Substitutions in a minibinder against a Nocardioides hemerythrin-like protein

The target was the hemerythrin-like domain-containing protein from Nocardioides, possibly just one domain of it.

Target sequence: MTHSMAPLEGVPTVSTGEELSELLRTQHVELRKMLCRLPLLHHAAREDVFLVTRRLLAVHLQLESVLLLPRLGTMPEHFRFDREVEAAEAQGMESIDFDAAQARVGVAFLRHVGLEEALPLTGPLTERERDVVAEALRLWDGSGDVYLGGTWVEMVAAVTEQLADEG

Starting binder, 67 residues: SAAWMKFVKEFKKFQDENPDYTVEDKLKFIKEKSKGNPEIFEVYKYFAFAKEEVDEEFGGNSSKKNR

Co-folded model of the target and the binder:
């Protein structure tokens, strides 16, 4: 099996709820790594990692809001991230208040993962759902082609618009 | 809270007195101040958890740099 230039044969297309669940689990692993790194970084090195983590969180959470809420009828009640991320981004990287807010984001995330990964997600994705996943993966890459706002609230709003109706 | 505000002030004093503090020094400071204070203890718990996660993920301190 060899990679092809089109359509990314080395990276499976997400076509089913089972494949979506696997994508989300992969994002959970990456986000957990980032959230565990933040408290262990010296403050001089934390801002860039925090901003990337914030972007990844926003993309991840909004992908779930667009795709999972309609399919499951509910979302784990760990979307209290708004308050804690806003509290963290308001602080200087050297502030112990940043450490406290970041810790609360981390705890909320771990609870979110535990609850969400216990929920069954099956069946084929619609064309629209596949388009949403493709856009979320593009935003997740964040290779400089897409800038996602300045504040958490602005970033979430921008991601929501791009995923729900493409604008 | 009054206890949290006191902790914030004590941490700023720690930073002023120890400008080259390490992450390990900060963890020790938080651990000591967390005794008898649940709010500070929750922060300590997450730091301790995060350190274990990073150590396990990268085979313990094989490079010390954690990444």
């Amino acid at each position: 099996m060899t990679h092809s230039m089109a359509p990314l044969e080395g990276v499976p297309t997400v076509s089913t709820g089972e494949e979506l669940s696997e994508l989300l689990r992969t994002q959970h692993v990456e986000l957990r790594k980032m959230l565990c790194r933040l408290p262990l970084l010296h403050h001089a090195a934390r801002e860039d990692v925090f901003l990337v983590t914030r972007r990844l969180l926003a993309v991840h959470l909004q992908l779930e809001s667009v795709l999972l809420l309609p399919r499951l009828g509910t979302m784990p009640e760990h979307f209290r991230f708004d308050r804690e991320v806003e509290a963290a981004e308001a602080q200087g990287m050297e502030s112990i208040d940043f450490d406290a807010a970041q810790a609360r984001v981390g705890v909320a995330f771990l609870r979110h993962v535990g609850l969400e990964e216990a929920l069954p997600l099956t069946g084929p994705l619609t064309e629209r759902e596949r388009d949403v996943v493709a856009e979320a993966l593009r935003l997740w890459d964040g290779s400089g082609d897409v800038y996602l706002g300045g504040t958490w609230v602005e970033m979430v709003a921008a991601v929501t618009e791009q995923l729900a109706d493409e604008g | 809270s009054a206890a949290w505000m006191k902790f914030v002030k004590e941490f700023k004093k720690f930073q002023d007195e120890n400008p080259d503090y390490t992450v390990e020094d900060k963890l020790k400071f938080i651990k000591e101040k967390s005794k008898g204070n649940p709010e500070i203890f929750e922060v300590y718990k997450y730091f301790a958890f995060a350190k274990e996660e990073v150590d396990e993920e990268f085979g313990g301190n094989s490079s010390k740099k954690n990444r």

All structures and outcomes here were predicted by computer, and none was tested experimentally.

1. The first mutant was V43S, in the binder's third helix, where valine rested against target A100. This substitution was predicted to weaken binding greatly. The model could no longer place the binder reliably, perhaps because a small polar serine made a poor cover for the alanine's methyl group.

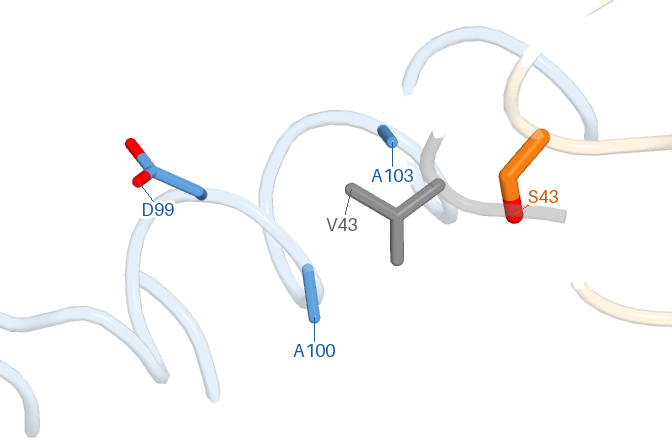
V43S near target D99, A100 and A103, with the old side chain gray, the new one orange and target residues blue. These views use one predicted model apiece and draw its polar contacts as dashes; only those that persist from model to model count as bonds in the text.

2. F47V replaced a ring in the same helix that lay against target P39 and D99. All told, the mutant was predicted to bind much more weakly. No dependable complex emerged. Valine's β-branched shape may have suited this helical site poorly, though no contacts were available to confirm that.

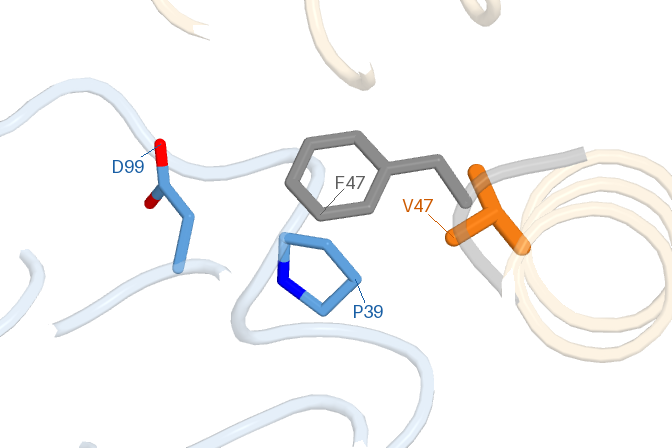
F47V beside target P39 and D99.

3. F11Y added a hydroxyl to a first-helix ring that touched target I96. The binder's predicted hold was stronger, and this mutant became the running best. Y11 kept the I96 contact, while binder Y46 lost touch with target P39. No new hydrogen bond appeared, so the contacts did not explain the gain.

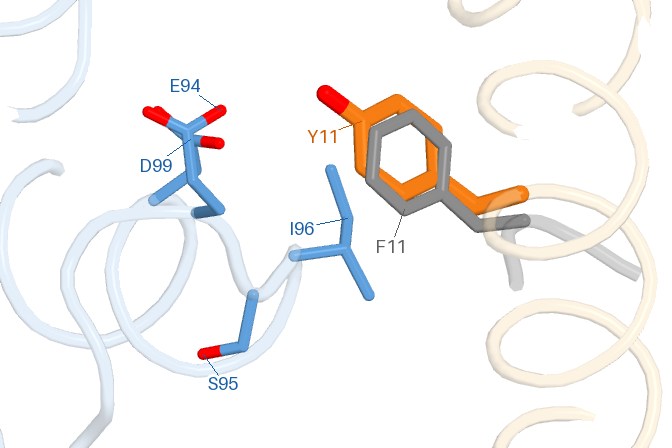
F11Y with target E94, S95, I96 and D99.

4. R67Q changed the binder's last residue, which had no lasting contact with the target. It was expected to leave the complex about as stable, and F11Y remained the running best. Glutamine found no partner either, suggesting that this charge mattered little.

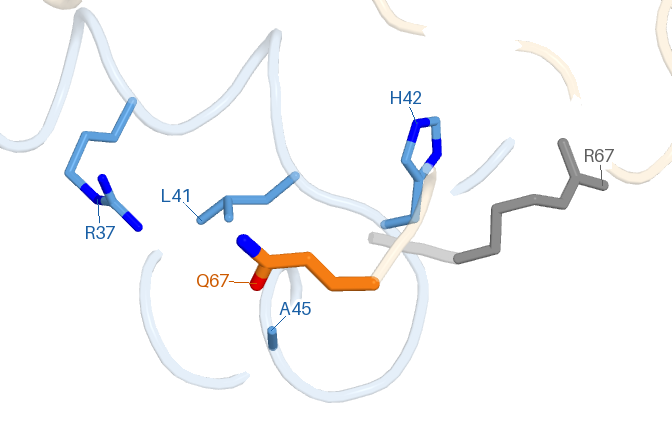
R67Q with target R37, L41, H42 and A45.

5. Y46L removed a third-helix tyrosine that hydrogen-bonded to the backbone of target L35 and lay against A103 and G106. It made the binder far less sticky in the prediction. Leucine retained only A103, and binder F47 lost a contact with target L40. New hydrogen bonds from binder Q15, P19 and Y21 to target H42 or H43 did not compensate. Leucine probably lacked both the reach and the hydroxyl this site needed.

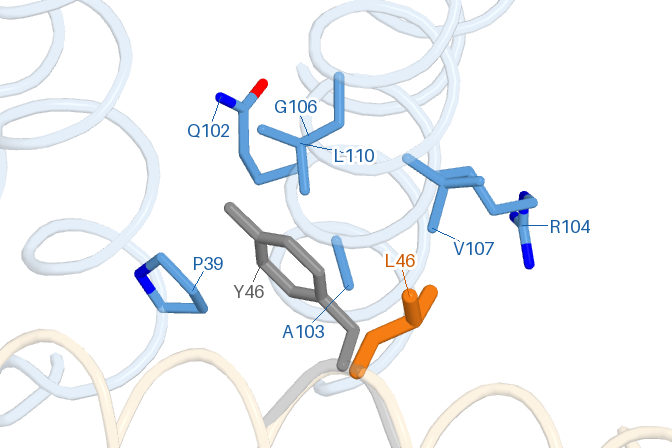
Y46L among target P39, A103, G106, V107 and L110.

6. N66S shortened a tail residue that touched target L41. Predicted binding stayed about the same, so the substitution was not kept. Serine let go of L41 while binder F58 picked up target R37; the tail contact was apparently dispensable.

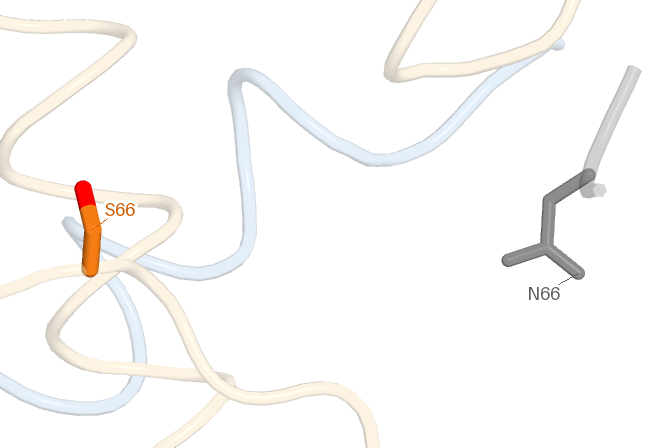
N66S, with the old binder overlaid on the new pose and no target residue near enough to draw.

7. Y21F/E42F altered a loop tyrosine that grazed target E94 and a third-helix glutamate with no regular partner. Overall, this mutant was predicted to bind much like the running best and was set aside. Binder F21 made no consistent contact, whereas F42 settled against target A103, R104 and V107. Either that extra packing added little or losing the tyrosine hydroxyl offset it.

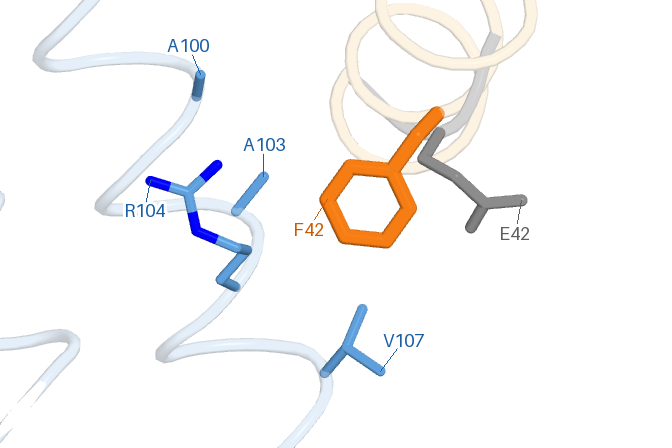
E42F facing target A100, A103, R104 and V107.

8. S63W put a large ring in the tail, where serine had stayed clear of the target. The modelled hold was essentially unchanged, and serine stayed. W63 reached target L40, binder P19 and Y21 hydrogen-bonded to target H42 and H43 respectively, and binder Y46 regained target P39. Why these additions brought no benefit was unclear.

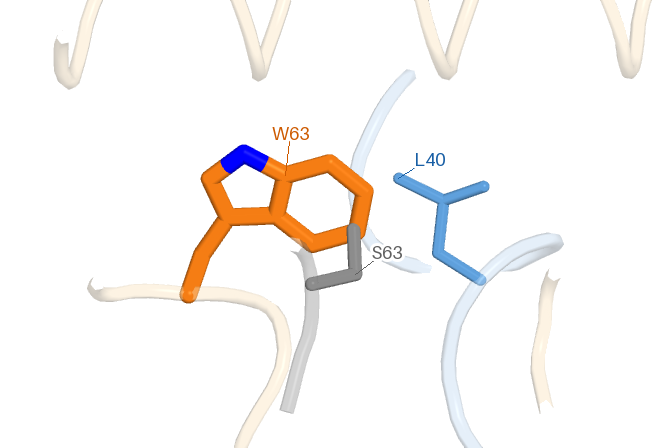
S63W beside target L40, with the old binder overlaid on the new pose.

9. F7N replaced another first-helix ring leaning on target I96. It was expected to weaken the complex severely. The binding arrangement became uncertain, plausibly because a short polar amide could neither cover isoleucine nor support the binder's own core.

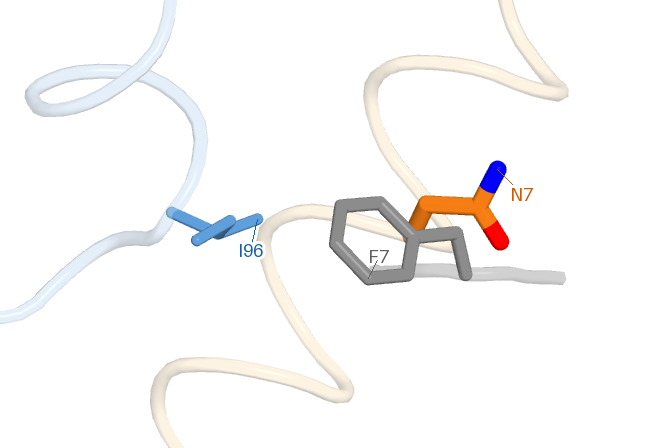
F7N near target I96, with the mutant overlaid on the earlier design's pose.

10. K26Y changed a second-helix lysine that formed a salt bridge with target D99 while sitting near the positively charged target R46. The modelled binder became much less sticky. Tyrosine hydrogen-bonded to D99 and touched I96; binder W4 also gained I96, and binder F47 traded target L40 for D99. The charge pairing was probably worth more than a neutral hydrogen bond and relief from R46's repulsion.

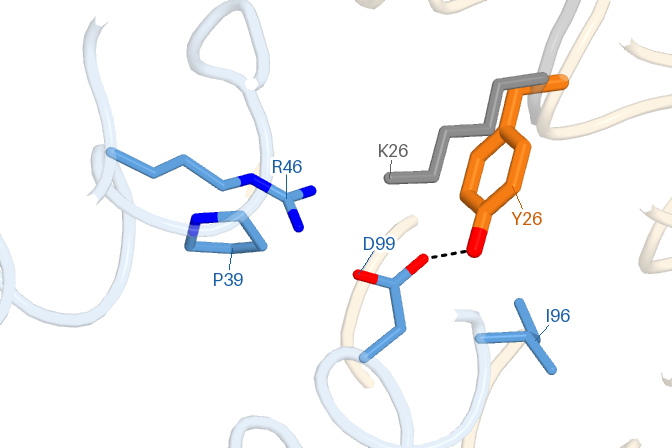
K26Y among target P39, R46, I96 and D99.

11. V8L/K51L enlarged a first-helix valine touching target I96 and replaced a third-helix lysine that brushed target L40. The pair was predicted to weaken binding sharply. No trustworthy placement remained. Leucine might have crowded the cluster around I96, but the two substitutions could not be judged separately.

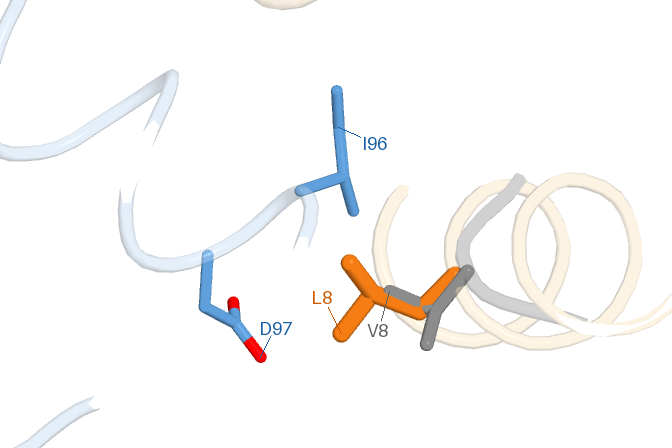
V8L next to target I96 and D97.

12. Y46V returned to the binder tyrosine that contacted target A103, G106 and the L35 backbone. On balance, the mutant was predicted to bind far more weakly. Valine touched target A103 and V107 but lost the hydrogen bond and G106. Binder V43 lost target A100, while F47 and A50 gained target D99 and L40 respectively. As with leucine, nonpolar contact alone seemed insufficient.

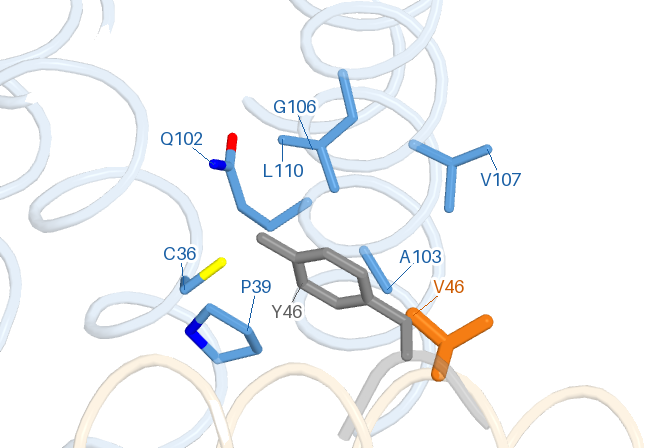
Y46V among target C36, P39, A103, G106 and V107.

13. Y46Q put a polar amide in place of that same tyrosine, with its bond to target L35 and contacts with A103 and G106. The computed hold was much weaker. Glutamine kept only A103. Although able to donate hydrogen bonds, it made none to L35, suggesting that tyrosine's long, rigid ring was needed to position the donor.

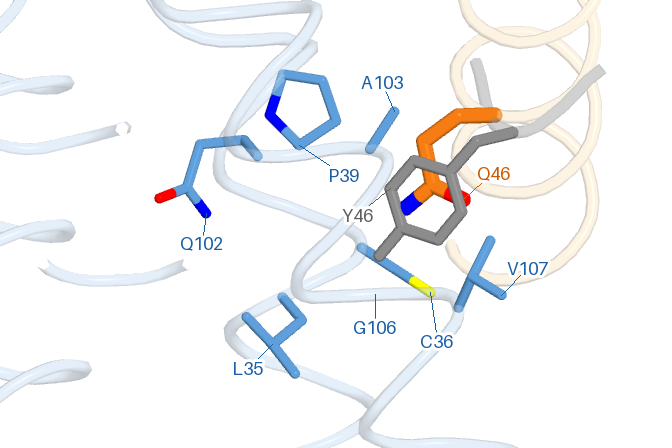
Y46Q with target L35, P39, A103, G106 and V107.

14. E42F/F47N combined two third-helix substitutions: the glutamate had no stable partner, and the phenylalanine lay against target P39 and L40 in the running best. The pair was expected to strengthen the complex and, together with F11Y, became the new running best. F42 covered target A103, V107 and R104, whose long side chain offers a ring some nonpolar surface. N47 only skimmed target P39, L40 and D99. Binder W4 gained target I96, Q15 and P19 hydrogen-bonded to target H43 and H42 respectively, and V54 lost target R37. Neither substitution was tested alone, so the credit belonged to the pair. Given the earlier F47V result, F42 may have made the ring at 47 dispensable, or asparagine may simply have fitted better than valine.

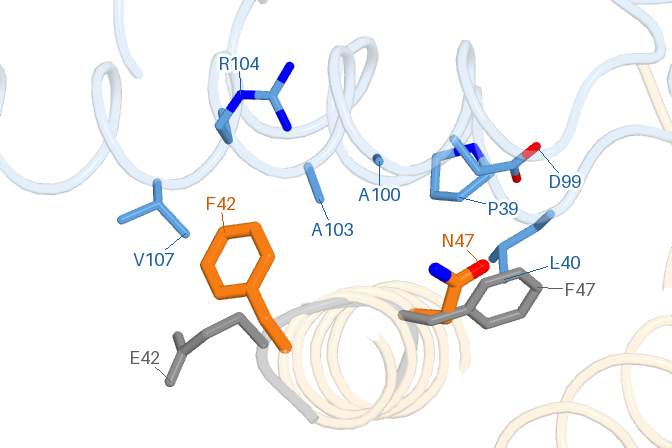
E42F/F47N with target P39, L40, D99, A103, R104 and V107.

15. Y11I/Y21S replaced two binder tyrosines. Y11 touched target I96, while Y21 now rested on target H42 and hydrogen-bonded to both the backbone and side chain of H43. The mutant was predicted to be far less sticky. The model found no convincing docking arrangement. Both replacements were smaller and nonaromatic, so lost packing at either site could have been responsible.

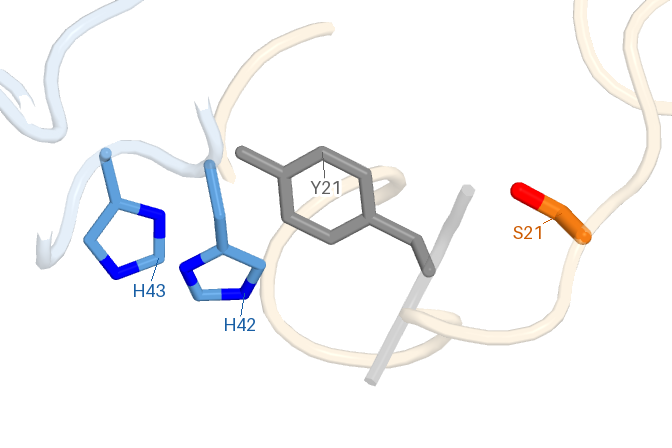
Y21S near target H42 and H43, with the mutant overlaid on the earlier design's pose.

16. K51R/E53R changed a third-helix lysine at the edge of target L40 and a glutamate that touched target C36 and formed a salt bridge with R32. Predicted binding was left roughly as it was, and the pair was not carried forward. R51 made fuller contact with L40, while R53 kept C36 but placed a like charge near R32. The salt bridge was apparently expendable, unless R51 made up for it.

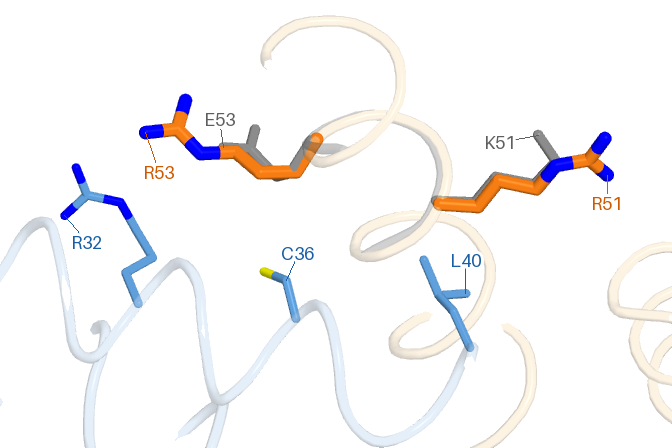
K51R/E53R with target R32, C36 and L40.

17. E53W/F58D replaced the same glutamate, partner to target R32 and C36, and a binder phenylalanine with no persistent target contact. Taken together, they were predicted to bind about as well as the running best, which stood. W53 spread across target R32, K33 and C36, and D58 formed a salt bridge with target R37. Binder V54 regained R37, while Y46 lost target P39. The gains may merely have balanced the losses.

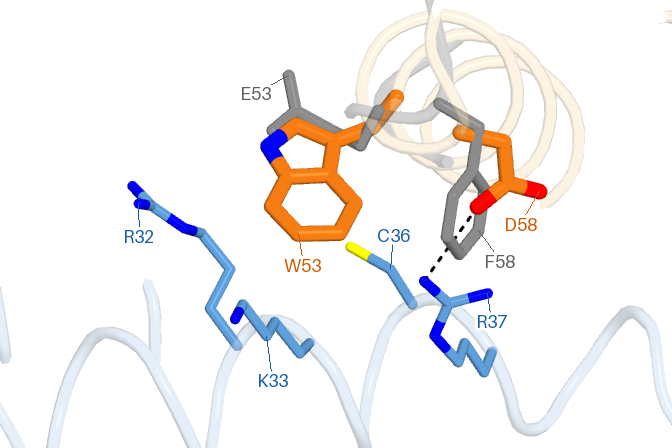
E53W/F58D with target R32, K33, C36 and R37.

The best design overall was F11Y/E42F/F47N, which had a confidently modelled interface and was predicted to bind more strongly than the starting binder.

Final sequence: SAAWMKFVKEYKKFQDENPDYTVEDKLKFIKEKSKGNPEIFFVYKYNAFAKEEVDEEFGGNSSKKNR

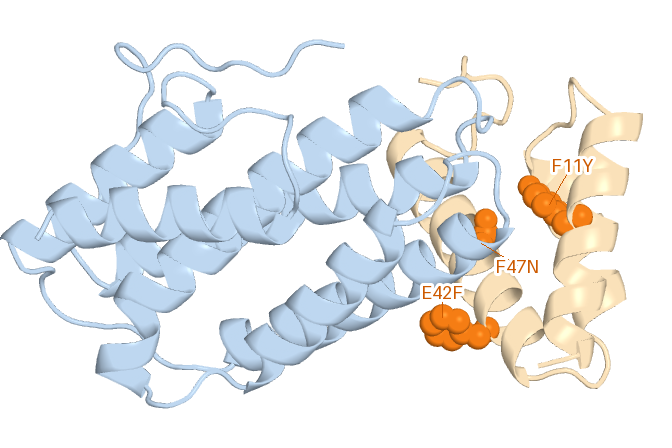
The final complex, with the target pale blue, the binder pale orange and the side chains changed from the start as orange spheres.

Against this target, the predictions favored a hydrophobic cluster around target I96, built from binder W4, F7, V8 and an aromatic residue at 11, preferably tyrosine. They also favored tyrosine at binder position 46 to reach the target L35 backbone, a small nonpolar side chain such as valine at 43 against target A100, and lysine at 26 to pair with target D99. Phenylalanine at binder position 42, over target A103, R104 and V107, was favored in combination with asparagine at 47. Binder Q15, P19 and Y21 engaged the target's H42–H43 loop, and F49, A50 and V54 covered target C36, although their individual contributions were not isolated.

The predictions argued against leucine, valine or glutamine at binder position 46, small polar residues at 7 or 43, tyrosine at 26, valine at 47, and the pairs V8L/K51L and Y11I/Y21S. The binder's tail and positions 53 and 58 tolerated the changes tried, but extra contacts there brought no predicted advantage.